# Mutating a minibinder against a SpoIIAA-like protein

The target is a SpoIIAA-like protein from Pontibacter.

Target sequence: MELYFQNSFVKLSYDKLLRLGKAEWRGRLHGAELREAYLLCHEMINRFSLIRWLADDRLMGSISPADLKWSLEVHVPRMAKSHLKRLARIPSQFEANREAIGVMINKGYTFDSPLELRDFENEKEAMQWLLEPARVSSAATSSF

Starting binder: MERIYMNMSEEEALSLLLVLRRHRRRYPGDGEWRTSSSSLYRYLNSYFGQYLSEEQLEEEDRRLRR

Backbone model:
Amino acid sequence: MELYFQNSFVKLSYDKLLRLGKAEWRGRLHGAELREAYLLCHEMINRFSLIRWLADDRLMGSISPADLKWSLEVHVPRMAKSHLKRLARIPSQFEANREAIGVMINKGYTFDSPLELRDFENEKEAMQWLLEPARVSSAATSSF
Amino acid sequence: MERIYMNMSEEEALSLLLVLRRHRRRYPGDGEWRTSSSSLYRYLNSYFGQYLSEEQLEEEDRRLRR
Repeated sequence: MELYFQNSFVKLSYDKLLRLGKAEWRGRLHGAELREAYLLCHEMINRFSLIRWLADDRLMGSISPADLKWSLEVHVPRMAKSHLKRLARIPSQFEANREAIGVMINKGYTFDSPLELRDFENEKEAMQWLLEPARVSSAATSSF
Repeated sequence: MERIYMNMSEEEALSLLLVLRRHRRRYPGDGEWRTSSSSLYRYLNSYFGQYLSEEQLEEEDRRLRR
């Protein structure tokens, strides 16, 4: 994993070989803090053509109604339309965060997207699932 | 906190600034969007503002949109 961005409330890292991004969140992010961080996630996904995402939300605080509205209009559609195939989430310990993210996940299902999303209790199980071989044809786009 | 780590080229950082500029204009939102003291926008805008004018930023934004 290589470090892409870090400040007091988010750490973003990636692995080019695995095409994997990881976001580790902490604290309650407000307005620009949340919105800029989510936009930065999309820039990282695009730059490295990521297909796997690990969201570590364990220490992430609540999301305000205004930020939730923005997230539903901008963040969720961008994630659903991205190249991501699998998103593993480790849910927040805070109920208010889990409720807001639940609304985002439900919005995400309204898109015609192949993105699979699953919750896990820990990083080890999340990573194991993210790295499982694809069950469909693997040769359609492969280069020999 | 006091320290932001970014592993990106100057071109990528400029592209990010332009994305942030578009979203600040389109989604003015509540006061939180414009008043955050830890804004990545403020950092990047200050950095590129030393080299680029508003007209140059607008021209680059149009170029990236085609």

Every structure here is modeled, and every binding outcome is a prediction from the modeled interface, not a measurement.

## Met1 to Lys, Tyr5 to Met

Mutating Met1 to Lys and Tyr5 to Met is predicted to be harmless, and the starting binder remains the current lead. Position 1 makes no lasting contact either way. Met5 trades packing on target Tyr4 for Gln6, while keeping the contact with Leu3 and the backbone hydrogen bond to Gln6.

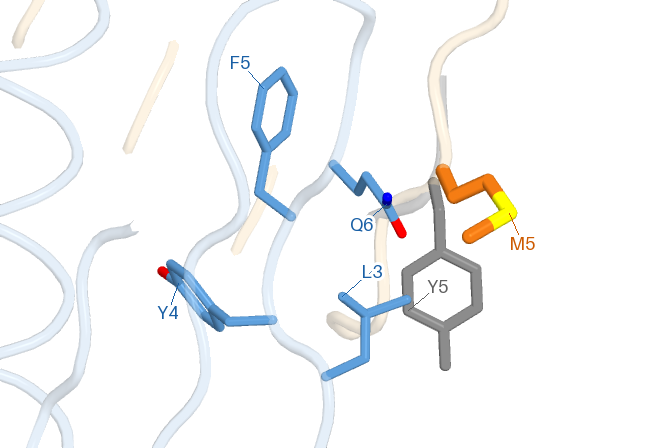
Tyr5 to Met, with the old side chain gray, the new one orange, and target Leu3 through Gln6 blue. Only one of the repeated predictions is pictured each time, with dashes for its possible hydrogen bonds; the discussion ignores those that don't recur across predictions.

## His23 to Phe, Tyr27 to Thr

His23 to Phe with Tyr27 to Thr is expected to hurt badly. In the current lead, these residues cover target Leu39, Trp70 and Val74, and His23 hydrogen-bonds to target Arg78. The mutant cannot be placed reliably, so disruption of this patch is only a plausible cause.

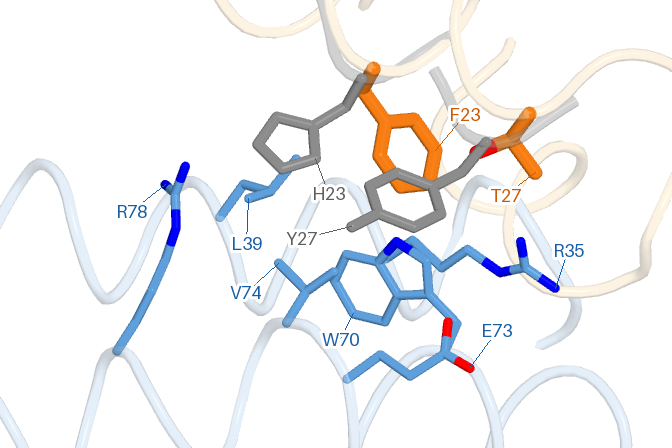
His23 to Phe and Tyr27 to Thr, overlaid on the earlier pose near target Leu39, Trp70, Val74 and Arg78.

## Trp33 to Tyr, Leu40 to Ile

With Trp33 to Tyr and Leu40 to Ile, predicted affinity increases, and this design becomes the current lead. Tyr33 still meets target Ala32 but lies against Glu36 instead of Arg35. Ile40 keeps target Phe5 and adds packing against target Glu36 and Leu40. Binder His23 also shifts its hydrogen bond from target Arg78 to Trp70. Either mutation could be improving the fit.

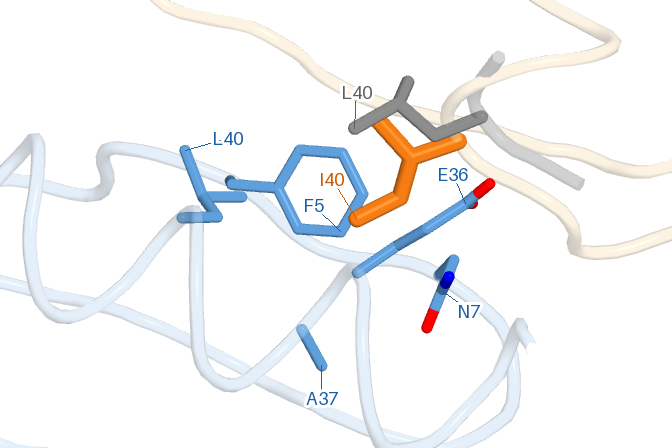
Leu40 to Ile beside target Phe5, Glu36 and Leu40.

## Arg3 to Leu, Ser36 to His

Arg3 to Leu with Ser36 to His is predicted to be harmful. Position 3 only grazes the target either way. Ser36 hydrogen-bonds to target Glu33, which histidine scarcely reaches, and binder Ser38 loses its bonds to target Asn7 and Ser8. The bulkier ring may unsettle this loop.

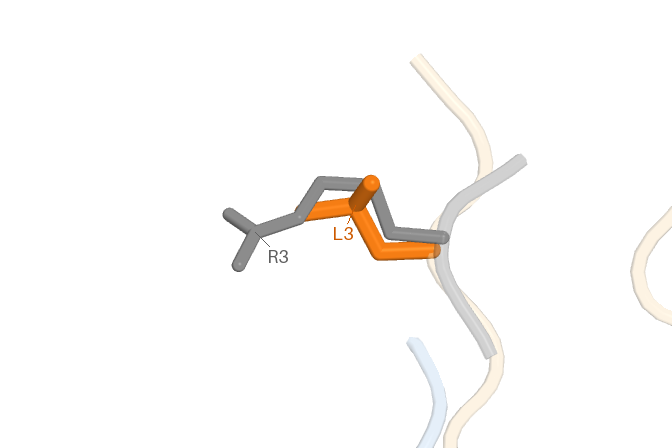
Arg3 to Leu, with no target residue close enough to draw.

## Arg3 to Asp, Gly31 to Glu

Arg3 to Asp with Gly31 to Glu is expected to help greatly, and both enter the current lead. Their own contacts do not explain it: Asp3 only brushes target Gln6 and Asn7, and Glu31 has no steady partner. The effect may be indirect, since binder Glu2 gains hydrogen bonds to target Asn7 and Ser8, and glutamate generally suits a helix better than glycine.

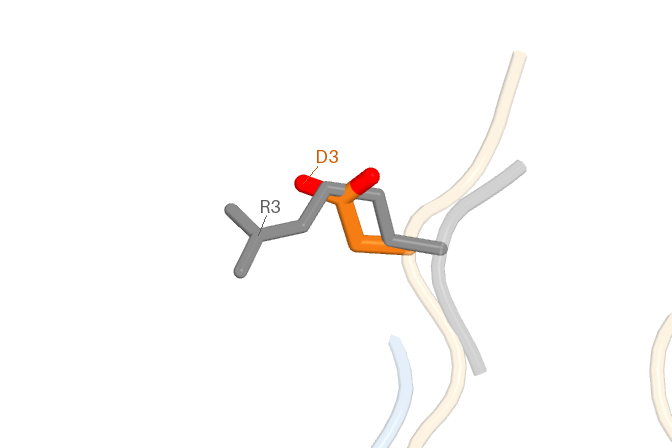
Arg3 to Asp, with no target residue close enough to draw.

## Ile4 to Val, Tyr5 to Glu

Predicted affinity decreases with Ile4 to Val and Tyr5 to Glu. Val4 still rests on target Phe5, and Glu5 keeps the backbone bond to target Gln6. However, binder positions 5 and 7 both stop packing against target Tyr4, suggesting that backbone pairing needs side-chain support.

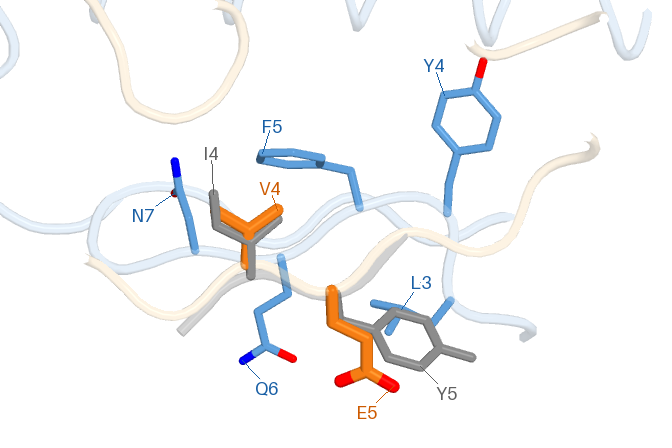
Ile4 to Val and Tyr5 to Glu along target Leu3 through Asn7.

## Val19 to Ile, Tyr33 to Lys

Val19 to Ile with Tyr33 to Lys is predicted to be very harmful. Ile19 touches target Glu43 as valine does. Lys33 gives up the tyrosine's packing on target Ala32, Arg35 and Glu36 and its hydrogen bond to Glu36, making it the likelier cause.

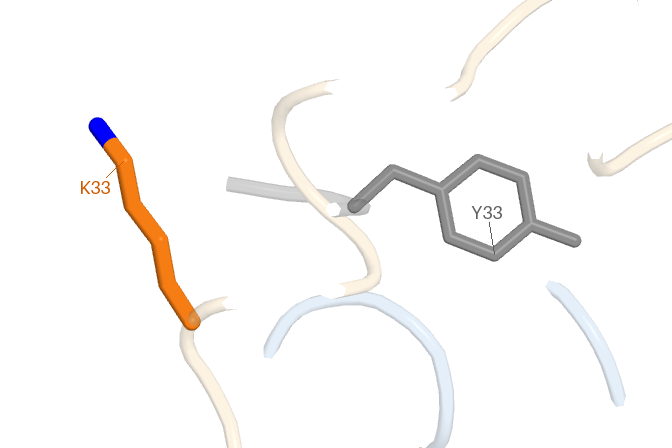
Tyr33 to Lys, with the old binder overlaid on the new pose and no target residue within drawing range.

## Tyr33 to Ala, Ser36 to Asn

Changing Tyr33 to Ala and Ser36 to Asn is expected to hurt. Alanine only skims target Gly31 and Ala32, apparently too small to replace the ring. Asn36 loses the hydrogen bond that serine now makes to the backbone of target Ala32. Both losses may contribute.

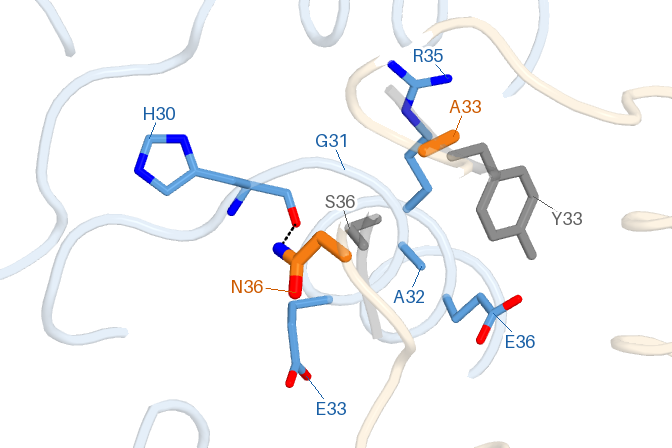
Tyr33 to Ala and Ser36 to Asn near target Ala32, Arg35 and Glu36.

## Val19 to Arg, Ser37 to Val

Val19 to Arg with Ser37 to Val is predicted to be helpful, and both are carried into the current lead. Arg19 turns a packing contact with target Glu43 into a salt bridge, a sensible match for an acidic partner. Val37, like serine, hardly engages the target, although binder Ser39 gains hydrogen bonds to target Glu33. Neither mutation can be credited alone.

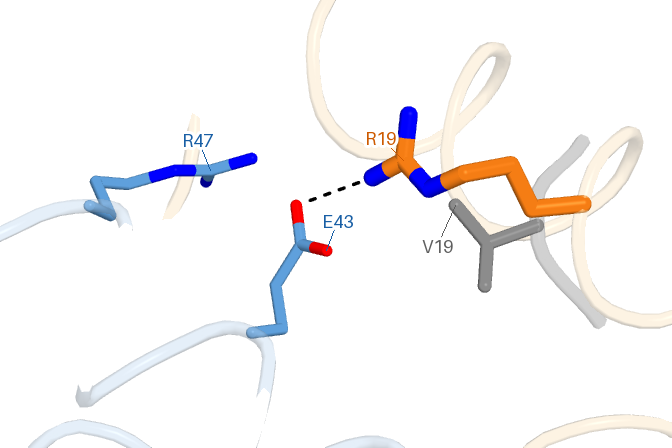
Val19 to Arg beside target Glu43 and Arg47.

## Tyr5 to Phe, Glu32 to Thr

With Tyr5 to Phe and Glu32 to Thr, predicted affinity decreases sharply. Phe5 loses the packing on target Leu3 and the backbone bond to Gln6. Glu32 lies against target His30 and Ala66 and hydrogen-bonds to Ser64, whereas the shorter threonine holds none of them. Two separate parts of the interface appear to loosen.

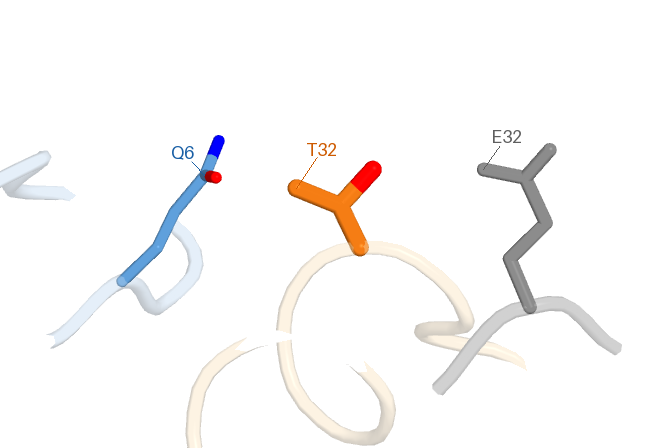
Glu32 to Thr, with the old binder overlaid on the new pose and target Gln6 drawn.

## Arg24 to Asn, Glu32 to Leu

Arg24 to Asn with Glu32 to Leu is expected to hurt considerably. Asn24 lacks the charge for arginine's salt bridge to target Glu36. Leu32 touches target Gly31 instead of His30 and Ala66, and its nonpolar side chain cannot bond to Ser64. Either lost polar interaction could matter.

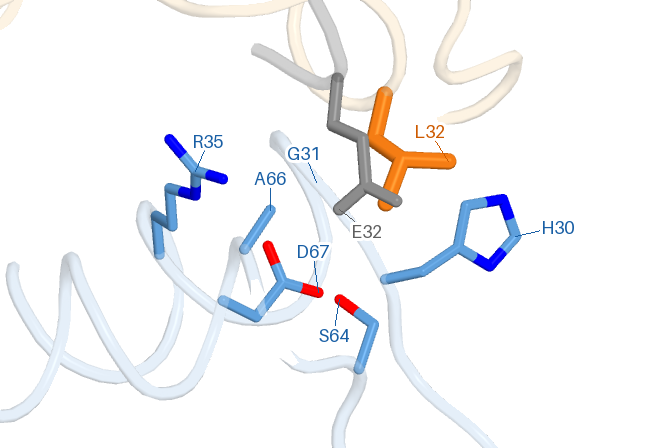
Glu32 to Leu among target His30, Gly31, Ser64 and Ala66.

## Glu12 to Tyr, Leu20 to Glu

Glu12 to Tyr with Leu20 to Glu is predicted to be highly harmful. No dependable binding arrangement emerges. Tyrosine cannot reproduce the salt bridge to target Arg47, and Glu20 would put a negative charge where leucine rests against target Glu36 and Leu39.

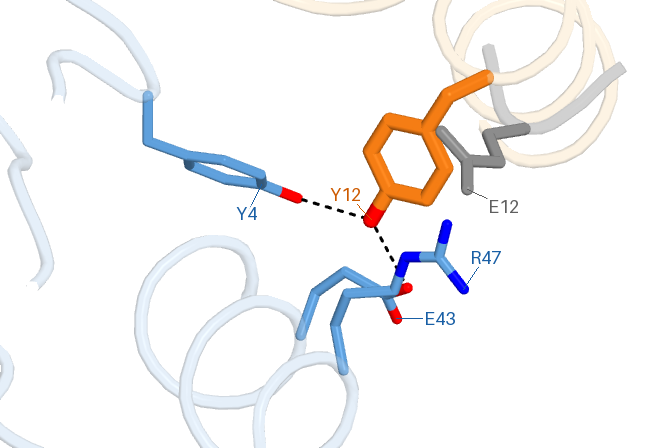
Glu12 to Tyr with target Tyr4, Glu43 and Arg47.

## Tyr33 to Leu, Ser36 to Thr

After Tyr33 to Leu and Ser36 to Thr, predicted affinity decreases steeply. The binder's placement is uncertain, so new contacts cannot be read. Leucine lacks both the flat ring and the hydroxyl that bonds to target Glu36, while threonine's extra methyl might crowd target Ala32.

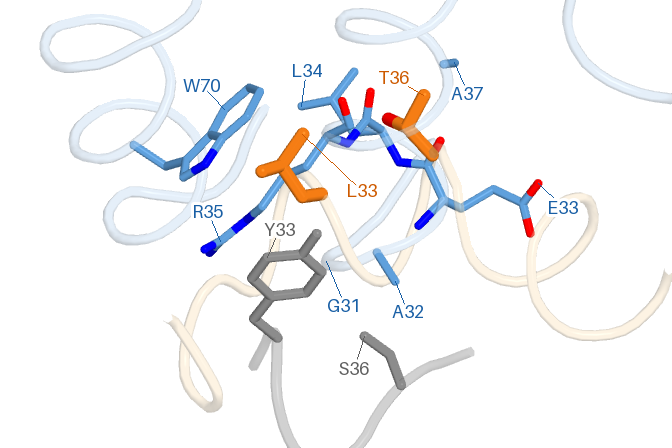
Tyr33 to Leu and Ser36 to Thr, overlaid on the earlier pose near target Ala32, Glu33 and Arg35.

## Tyr5 to Glu, Arg26 to Glu

Combining Tyr5 to Glu with Arg26 to Glu is expected to hurt. Glu26 removes a positive charge near target Arg78 but forms no salt bridge in return. Positions 5 and 7 again lose their packing on target Tyr4, reinforcing the inference that glutamate suits position 5 poorly.

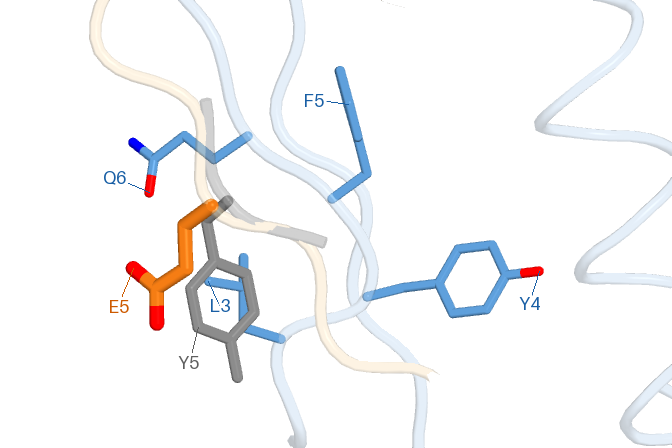
Tyr5 to Glu along target Leu3 through Gln6.

## Asn7 to Ile, Arg19 to Asp

Asn7 to Ile with Arg19 to Asp is predicted to be strongly harmful. Ile7 keeps backbone pairing with target Tyr4 and packs against Leu3, but loses asparagine's hydrogen bond to the Leu3 backbone. Asp19 forfeits the salt bridge to target Glu43 and may be repelled by it.

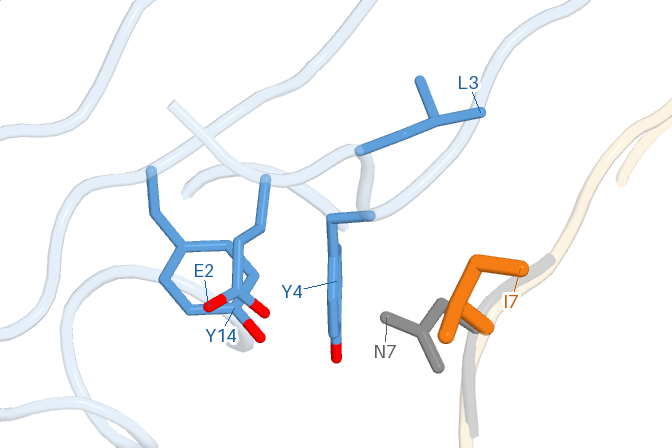
Asn7 to Ile near target Glu2, Leu3, Tyr4 and Tyr14.

## Glu2 to Asp, Leu20 to Lys

Glu2 to Asp with Leu20 to Lys brings a large decrease in predicted affinity. The modeled complex is unreliable, leaving only inference. Aspartate may be too short to keep the hydrogen bonds to target Ser8, and Lys20, like glutamate earlier, would bring a charge against nonpolar target Leu39.

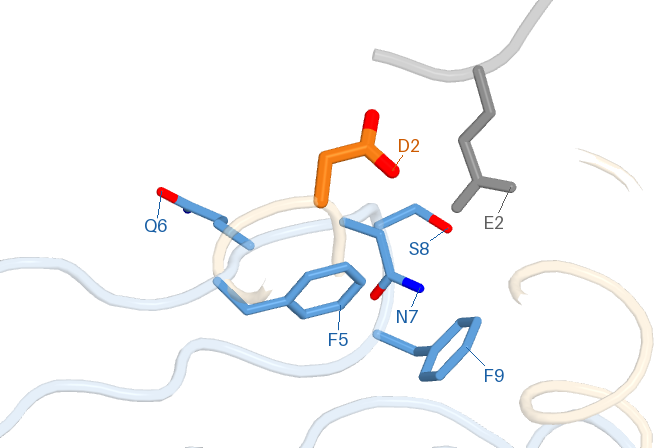
Glu2 to Asp, overlaid on the earlier pose beside target Phe5 through Phe9.

## Arg19 to Val, Glu32 to Asn

Arg19 to Val with Glu32 to Asn is expected to hurt severely. The binder finds no convincing position. Valine removes the salt bridge to target Glu43, but earlier leads accommodate it, so suspicion also falls on Asn32, which may not reach target Ser64.

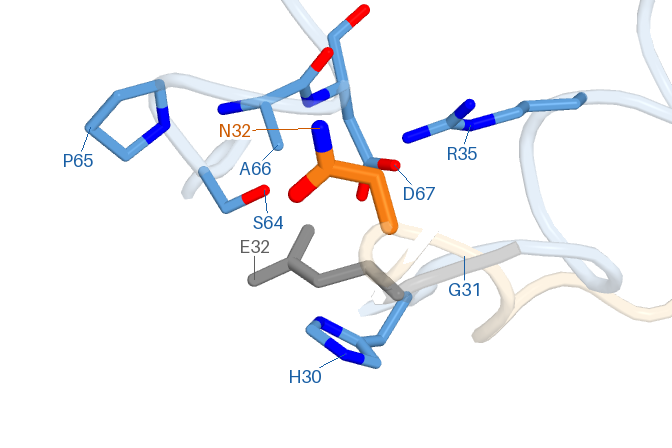
Glu32 to Asn, overlaid on the earlier pose near target His30, Ser64 and Ala66.

## Tyr5 to Arg, His23 to Met

Together, Tyr5 to Arg and His23 to Met are predicted to be very harmful. Arg5 retains backbone pairing but leaves target Tyr4. Met23 spreads across target Arg35, Glu36, Leu39 and Trp70, yet loses Val74 and the hydrogen bond to Trp70. The new packing apparently cannot offset these losses.

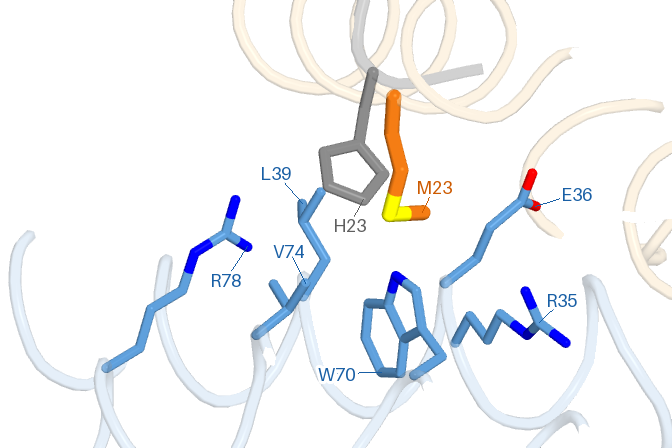
His23 to Met among target Arg35, Glu36, Leu39, Trp70 and Val74.

## Asp3 to Ser, Glu32 to His

With Asp3 to Ser and Glu32 to His, predicted affinity decreases greatly. Position 3 remains peripheral. His32 touches target Gly31 and Ala66 but loses His30 and Ser64, and binder Tyr33 parts from target Glu36. These losses may outweigh any relief from removing a negative charge near target Asp67.

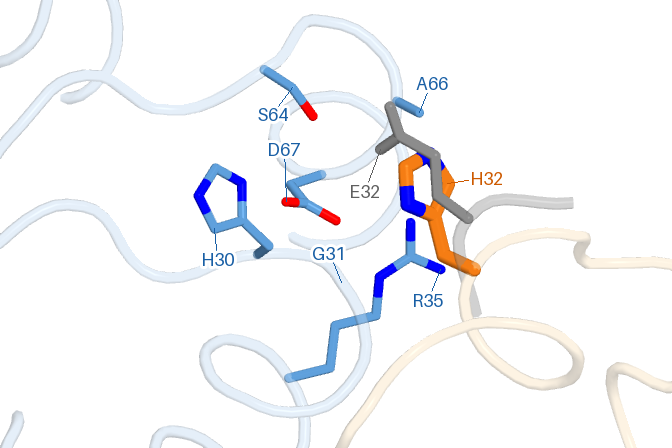
Glu32 to His near target His30, Gly31, Ser64, Ala66 and Asp67.

## The final design and what the target wants

The best design carries Arg3 to Asp, Val19 to Arg, Gly31 to Glu, Trp33 to Tyr, Ser37 to Val and Leu40 to Ile. Its interface is modeled with confidence, and its predicted affinity is far above the starting binder's.

Final sequence: MEDIYMNMSEEEALSLLLRLRRHRRRYPGDEEYRTSVSSIYRYLNSYFGQYLSEEQLEEEDRRLRR

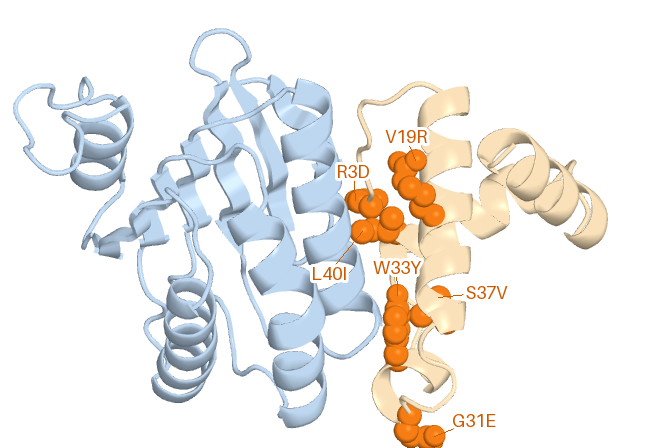
The final complex, with the target pale blue, the binder pale orange and the mutated side chains as orange spheres.

Because the mutations come in pairs, preferences at single positions are inferences. Along the target's Leu3 to Gln6 strand, the predictions favor backbone pairing through binder positions 5 and 7, supported by side-chain packing. Tyrosine or methionine serves at 5, and asparagine at 7 adds a hydrogen bond. Binder Glu2 bonds to the adjoining target loop.

Against the target's helices, they favor nonpolar binder Leu20 and Ile40, along with rings that both pack and hydrogen-bond: His23 at target Trp70 and Tyr33 at target Glu36. Binder Tyr27 adds packing on Trp70. Around these, binder Glu12, Arg19 and Arg24 offer opposite charges to target Arg47, Glu43 and Glu36, respectively, while Glu32 reaches target Ser64 and a small serine fits at binder position 36. Asp3 and Glu31 are worth keeping together despite their scant direct contact.

The predictions disfavor charged residues at binder positions 5 and 20, an acid at 19, nonaromatic residues at 33, and every tested replacement of His23, Glu32 or Ser36.